Interviewer: The target is a peptidase M41 domain-containing protein from Actinomycetes: MTDRIRACAEHEAGHAVVARALGYHVHTIHVGQDGSGYTAWDYSRAPHDHRAAITAAGDVAARTLGTTPYLDLACDDLARFEADHGLEALWSANRLAERLLTLHKTAVFRLASRLTEHRTLTFP

The starting nanobody, numbered sequentially along its chain, is: EVQLVESGGGLVRAGGSLRLSCAASLRSSSLRILVMGWFRQDPGKEREFVAAIRWSSGSTSYPDSVKGRFTISKDNARNAVYLQMNNLKPEDTAVYYCAVHVIRLDRGGKYDYWGQGTQVTVSS

Computed backbone of the complex, before any changes:
């Protein structure tokens, strides 16, 4: 188990927890051996501000958990965020993601631990 | 960990120009600026996005209300951004806030910091 895998698990758990807190179903969360990952949720059903907050949540999760040094940017979302939402949405998206991650900190921690162990989680 | 120092606000007649400055002091060698930007707030209204610049690429973003009149620029050596505001209108009157989005390389996590604001008043 490497720091990269745990850091990516925290990142993906951030997406998943914020998506659920905003009312969207999360289908699959995956963390690869190389620290890559994804969170599959009902993106097409969400308005722009929810999409932006969920996208921002991966990068915000590290400060919410504060547990793993992570210098590998394989899970970094800033370039994707800029491409999909523009920089104008960044600070409001980060603020909403931070509020929800703080409220659900225990869920983020537990989900990240499950992802570190199992690498792929599916939810009916 | 980040101190933002804003300057350049004041009173100006409609049609005039002002240039705002914001310098970021990073308290640790492991901090990196990712994005800097400007917001403004009228009394009784929510904070409105004004401009942002991606630190690595120099790409910029503006809402339609200021596009063509306002220009954001950066100075990498000083960790500073500037907002050139031309053809000012009474509706540009607001408190202008500098914002920065940073990454902490030694333990991960991304953080937002805000300045205290500087008043811009545009008289008819």
């Amino acid at each position: 188990m490497t720091d990269r895998i745990r850091a990516c698990a925290e990142h993906e758990a951030g997406h998943a927890v914020v998506a659920r807190a905003l009312g969207y179903h999360v289908h699959t969360i995956h963390v690869g051996q190389d620290g890559s990952g994804y969170t599959a949720w009902d993106y097409s059903r969400a308005p722009h501000d929810h999409r932006a907050a969920i996208t921002a949540a991966g990068d915000v999760a590290a400060r919410t958990l504060g547990t793993t040094p992570y210098l590998d940017l394989a899970c970094d979302d800033l370039a994707r965020f800029e491409a999909d939402h523009g920089l104008e949405a960044l600070w409001s998206a980060n603020r909403l993601a931070e509020r929800l991650l703080t409220l659900h900190k225990t869920a983020v921690f537990r989900l990240a631990s499950r992802l570190t162990e199992h690498r792929t989680l599916t939810f009916p | 960990e980040v101190q933002l120092v804003e300057s350049g606000g004041g009173l100006v007649r409609a049609g005039g120009s002002l240039r705002l400055s914001c310098a970021a002091s990073l308290r640790s060698s492991s901090l990196r600026i990712l994005v800097m930007g400007w917001f403004r707030q009228d009394p009784g209204k929510e904070r409105e996005f004004v401009a942002a610049i991606r630190w690595s690429s120099g790409s910029t973003s503006y809402p339609d209300s200021v596009k063509g009149r306002f220009t954001i620029s950066k100075d990498n050596a000083r960790n500073a951004v500037y907002l050139q505001m031309n053809n000012l209108k009474p509706e540009d009157t607001a408190v202008y806030y500098c914002a920065v989005h940073v990454i902490r390389l030694d333990r991960g996590g991304k953080y937002d910091y805000w300045g205290q604001g500087t008043q811009v008043t545009v008289s008819s």

Designer: All structures and effects on binding here are a prediction model's best guesses, not measurements.

Interviewer: What does D112→V do in the nanobody's CDR3?

Designer: D112 lies against target W91 and hydrogen-bonds to target N94. Predicted binding is much weaker with valine, and no reliable pose emerges. This spot may need aspartate's charge or shape.

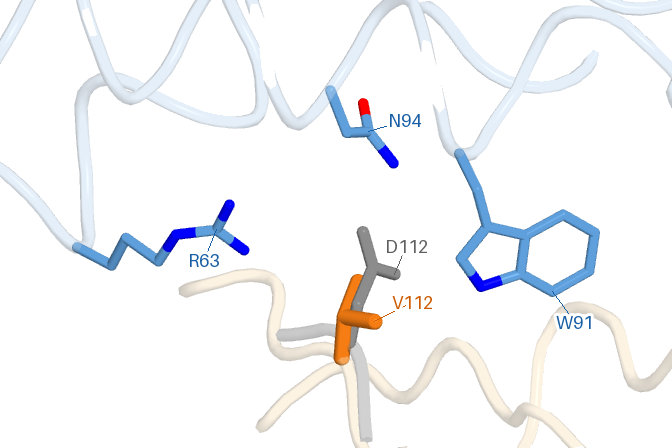
D112→V, overlaid on the parent pose, near target R63, W91 and N94, with old side chains gray, new ones orange and target residues blue. Throughout, dashed lines are the polar contacts of just the one model drawn; only those that persist from model to model count as bonds in the text.

Interviewer: What about L34→Y + V35→L + H101→A + K110→A?

Designer: In CDR1, L34 touches target L78, and V35 sits among target L78, L87, L90 and W91. In CDR3, H101 contacts target L90, W91 and N94, while K110 forms salt bridges with target D59 and D76. The combination is predicted to be very damaging. The pose is uncertain, and no single mutation can be blamed.

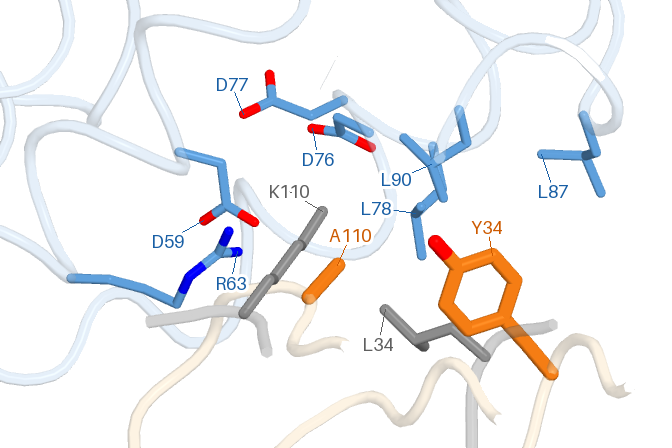
K110→A and L34→Y with target D59, R63, D76 and L78.

Interviewer: And H101→R alone?

Designer: The histidine rests on target L90 and W91 and hydrogen-bonds to N94. Arginine makes a far poorer predicted binder, without a dependable pose. A long, charged side chain probably suits that hydrophobic surface badly.

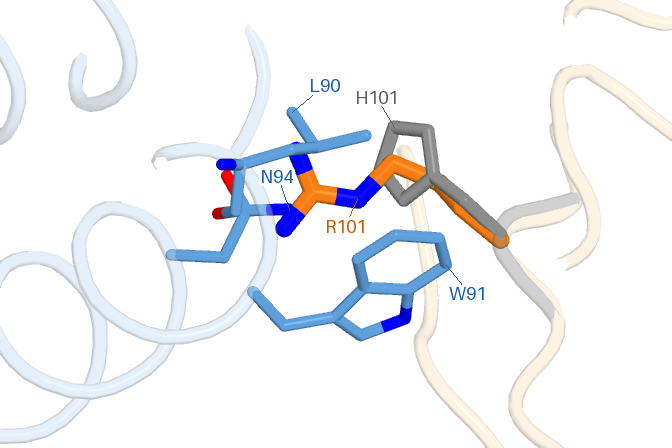
H101→R, overlaid on the parent pose, near target L90, W91 and N94.

Interviewer: How does S28→T + V35→L + H101→E + K110→A fare?

Designer: S28 in CDR1 has no lasting contact, while the others hold the target's hydrophobic patch around W91 and its acidic D59 and D76. This variant is greatly inferior by the score, and its placement is unresolved. Glutamate beside the patch could contribute, but it isn't isolated.

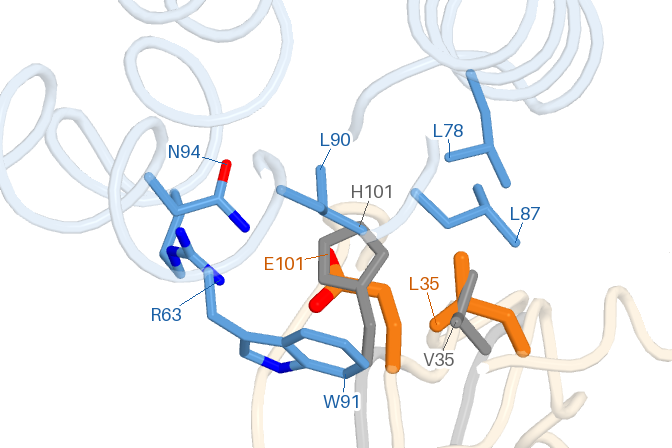
V35→L and H101→E with target L78, L87, L90, W91 and N94.

Interviewer: What happens with just V35→L?

Designer: Valine nestles among target L78, L87, L90 and W91. With leucine, the nanobody is expected to be a much weaker binder, and no convincing complex forms. The space seems too tight for a larger side chain. This mutation might alone account for both earlier combinations containing it.

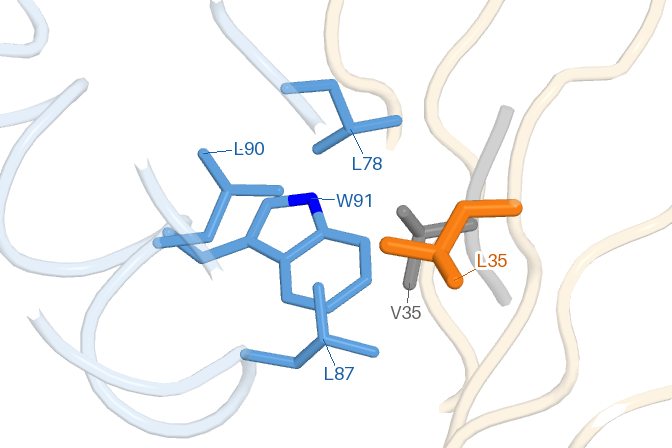
V35→L among target L78, L87, L90 and W91.

Interviewer: What about R107→Y in CDR3?

Designer: R107 only grazes target T68, P69 and Y70. The mutation is predicted to be tolerated, with essentially no change. Tyrosine finds no lasting contact, so this side chain probably contributes little. The parent sequence stays.

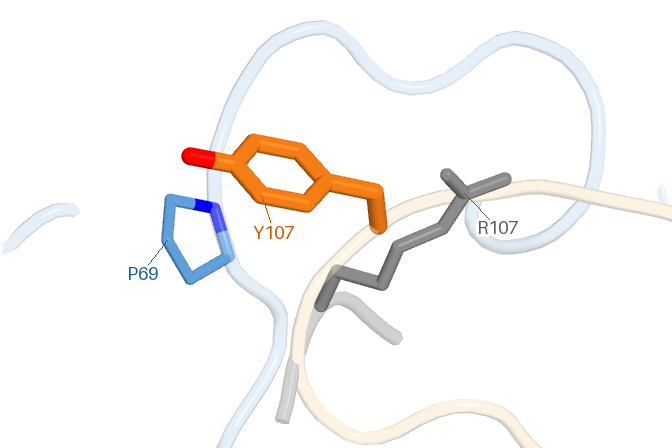
R107→Y near target P69.

Interviewer: The next step is M36→R + R54→K + I103→V + D112→G.

Designer: M36 in CDR1 brushes target W91, and I103 in CDR3 brushes target L73. R54 in CDR2 leans on target L78 and forms a salt bridge with E82, and D112 meets target W91 and N94. Predicted binding is far weaker, with no trustworthy pose. Disturbing R54 or D112 could explain it, as could a new charge near W91.

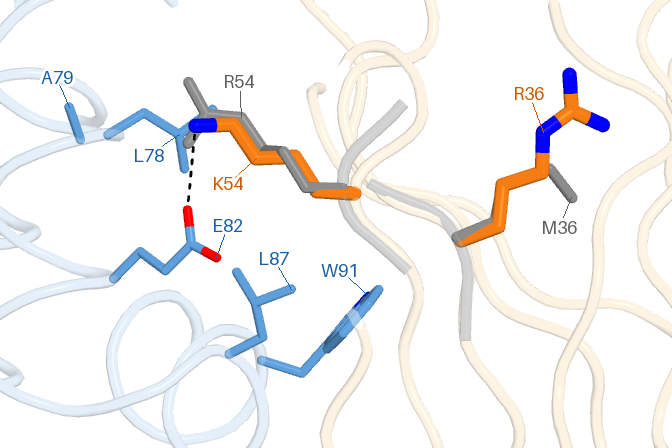
R54→K and M36→R with target L78, E82, L87 and W91.

Interviewer: And L34→R?

Designer: L34 rests against target L78. The arginine variant is a poorer predicted binder, and its pose is uncertain. Presumably that leucine prefers a nonpolar partner.

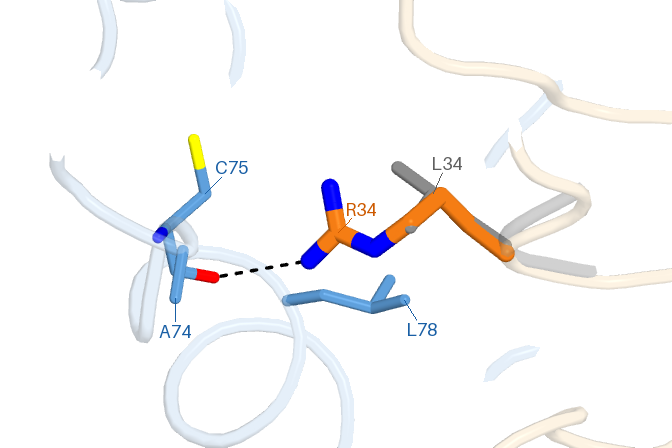
L34→R near target A74, C75 and L78.

Interviewer: What does S61→G do in CDR2?

Designer: S61 hydrogen-bonds to target E88. Glycine is predicted to be severely damaging and leaves no clear pose. Losing the hydroxyl probably removes an anchor, though a looser backbone might also matter.

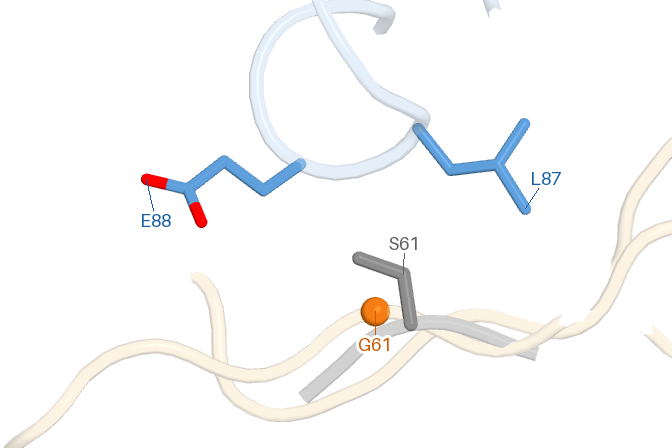
S61→G beside target L87 and E88.

Interviewer: How about H101→A + L105→R + G108→L + K110→A, all in CDR3?

Designer: H101 contacts target L90, W91 and N94, and K110 pairs with target D59 and D76. L105 skims target Y70 and L71, and G108 skims Y70. The set is inferior by the score. The nanobody shifts, with R105 against target Y70, L108 against T64 and I103 against R63, while both alanines make only glancing contact. The new packing apparently doesn't repay what is lost.

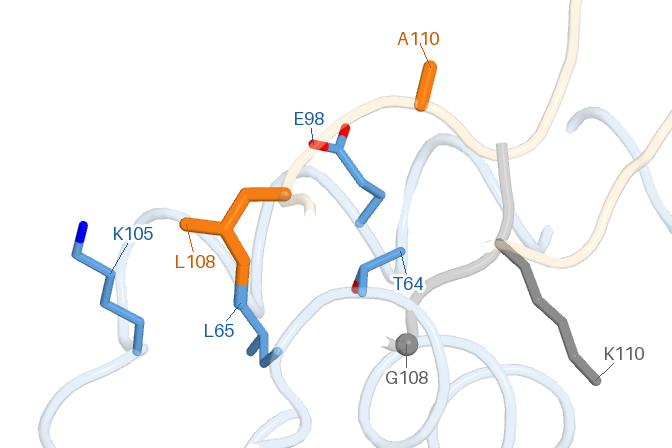
K110→A and G108→L near target T64, L65 and E98, with the parent overlaid on the variant's pose.

Interviewer: What about L34→M?

Designer: Again the starting point is leucine against target L78. With methionine, predicted binding is stronger, and this becomes the parent sequence. M34 keeps that contact, perhaps fitting better because it is nonpolar yet flexible. CDR3 also rearranges: I103 gains target R63 and Y111 gains N94, while K110 lets go of D59 and R63.

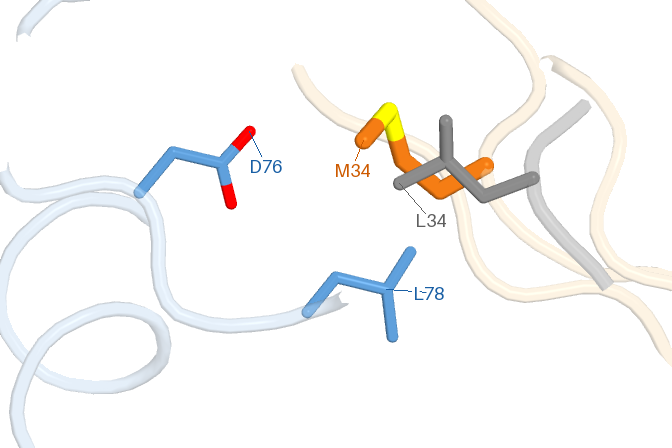
L34→M near target D76 and L78.

Interviewer: Then R32→S + S57→G + K110→I + Y111→T?

Designer: R32 in CDR1, S57 in CDR2 and now K110 have no stable contacts. Y111 lies across target R63, T64, N94 and E98, hydrogen-bonding to the last two. Together the mutations are predicted to be advantageous, and all join the parent sequence.

T111 hydrogen-bonds to target R63, I110 lightly touches D59, R63 and N94, S32 grazes L71, and G57 stays clear. Elsewhere S61 gains a hydrogen bond to target E88, while R54 leaves A79 and I103 leaves R63. Smaller side chains may let CDR3 settle, but credit can't be divided.

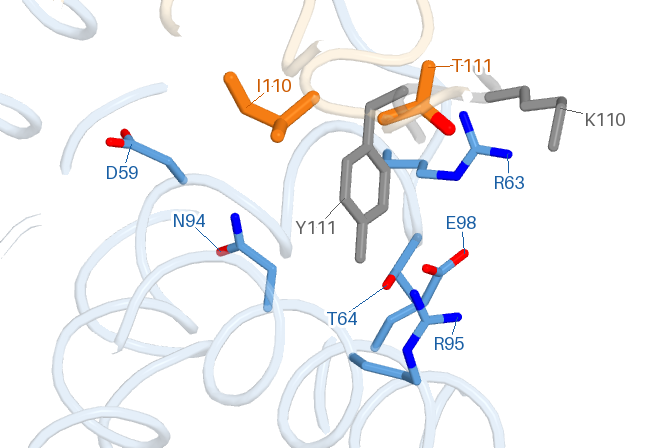
Y111→T and K110→I with target D59, R63, T64, N94 and E98.

Interviewer: What happens with G108→R?

Designer: G108 now makes a backbone-to-backbone hydrogen bond with T67 in a target loop. The variant is expected to be a weaker binder. Arginine instead lies on target T64 and bonds to its backbone, and I103 gains target L71. Glycine probably allows a closer approach between the two backbones.

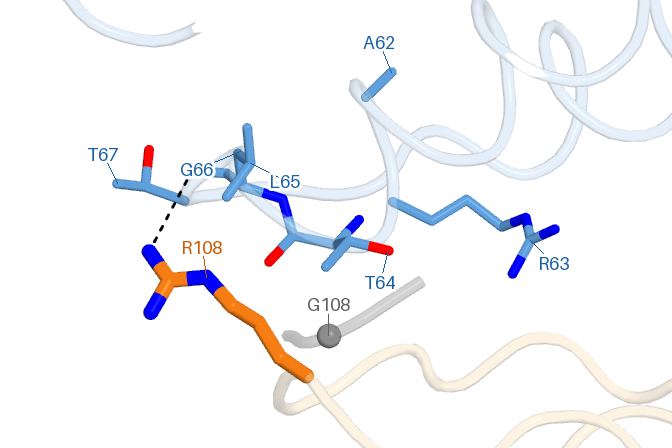
G108→R along target residues A62 to T67.

Interviewer: And M36→Y?

Designer: M36 has only marginal contact with target W91. Tyrosine gives a poorer predicted binder. It hardly reaches W91 either, but the pose moves: M34 loses target A74, C75 and L78, while G109 gains a backbone bond to R63 and I110 meets V60. The bulky ring may act indirectly, unseating CDR1.

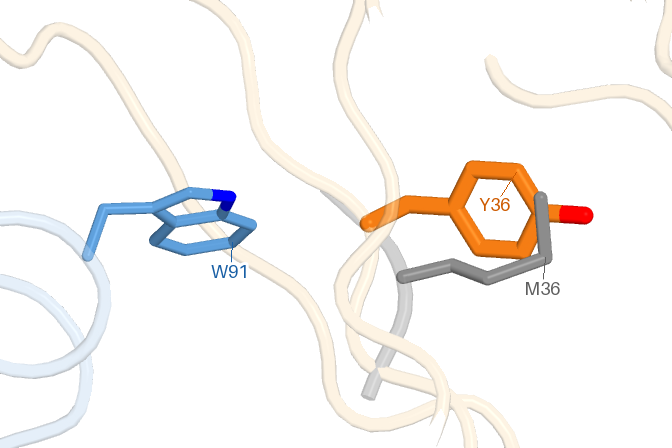
M36→Y near target W91.

Interviewer: What about H101→N?

Designer: H101 presses on target L90, W91 and N94 and hydrogen-bonds to N94. Asparagine is superior by the score and enters the parent sequence. It retains only the L90 contact, so the contacts don't explain the gain. A compact, neutral side chain may simply fit more easily than arginine or histidine.

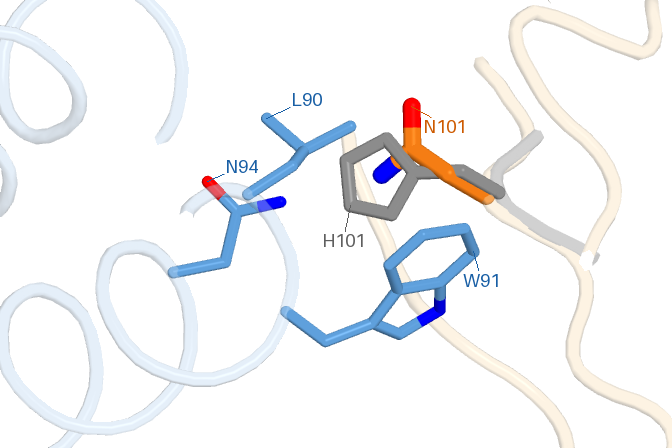
H101→N beside target L90, W91 and N94.

Interviewer: How does D112→N fare?

Designer: By now D112 just lies against target W91. Predicted binding is weaker with asparagine, even though it keeps that contact and adds a hydrogen bond to W91's backbone. Since valine also lost, the negative charge itself may matter, although no salt bridge shows why.

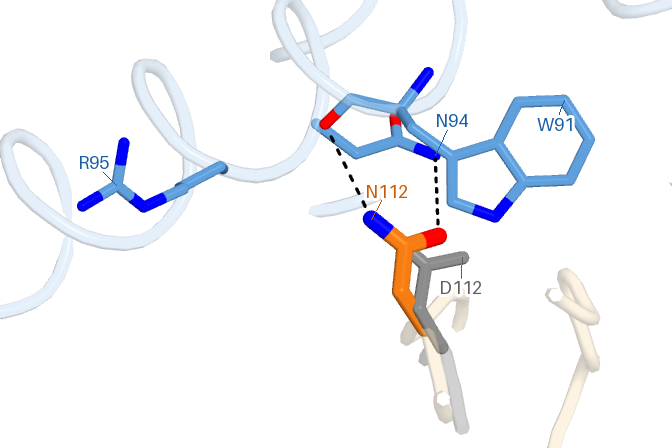
D112→N near target W91, N94 and R95.

Interviewer: And I110→L?

Designer: I110 now sits against target D59. The swap is predicted to be tolerated, leaving things about level. Leucine makes the same contact, and R54 gains target L87. Either branching pattern seems to fit, and the parent sequence keeps isoleucine.

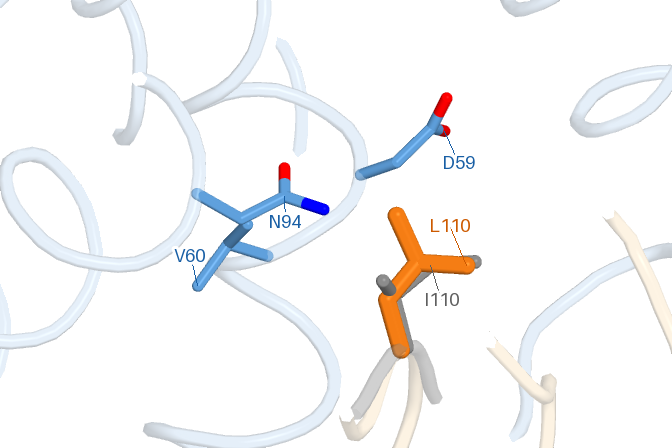
I110→L near target D59, V60 and N94.

Interviewer: Which design comes out best overall?

Designer: The one carrying R32→S + L34→M + S57→G + H101→N + K110→I + Y111→T. It is expected to be a much stronger binder than the start, and its modelled interface is confident. Its sequence is: EVQLVESGGGLVRAGGSLRLSCAASLRSSSLSIMVMGWFRQDPGKEREFVAAIRWSGGSTSYPDSVKGRFTISKDNARNAVYLQMNNLKPEDTAVYYCAVNVIRLDRGGITDYWGQGTQVTVSS

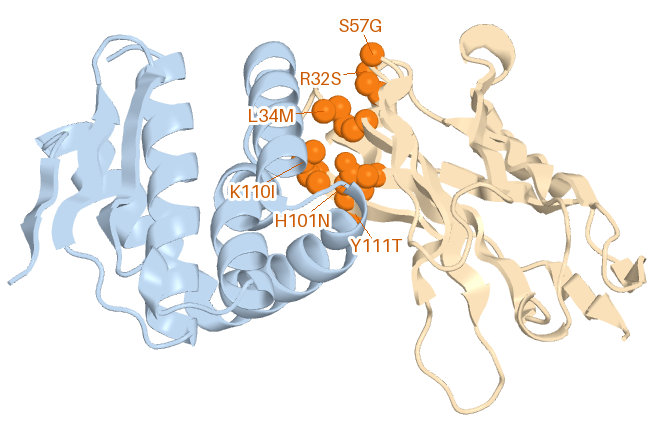
The final complex, target pale blue and nanobody pale orange, with side chains that differ from the start as orange spheres.

Interviewer: So what does this target want from a binder?

Designer: The predictions favor closely fitted cover for the target's helical patch of L78, L87, L90 and W91. On the nanobody, that means valine at 35, flexible, nonpolar methionine at 34 and compact asparagine at 101, with F39, A52, A99, D112 and W114 around target W91. At the rim, they favor keeping R54 and S59 toward target E82, and the S61 hydroxyl toward E88.

In CDR3, they favor glycine at 108 for backbone pairing with target T67, isoleucine or leucine at 110, and aspartate at 112. Threonine at 111 is supported only as part of a combination.

They disfavor extra bulk at 35 or 36, arginine at 34, 101 or 108, and glycine at 61. An added hydrogen bond does not ensure stronger predicted binding here, where fit seems to count for more.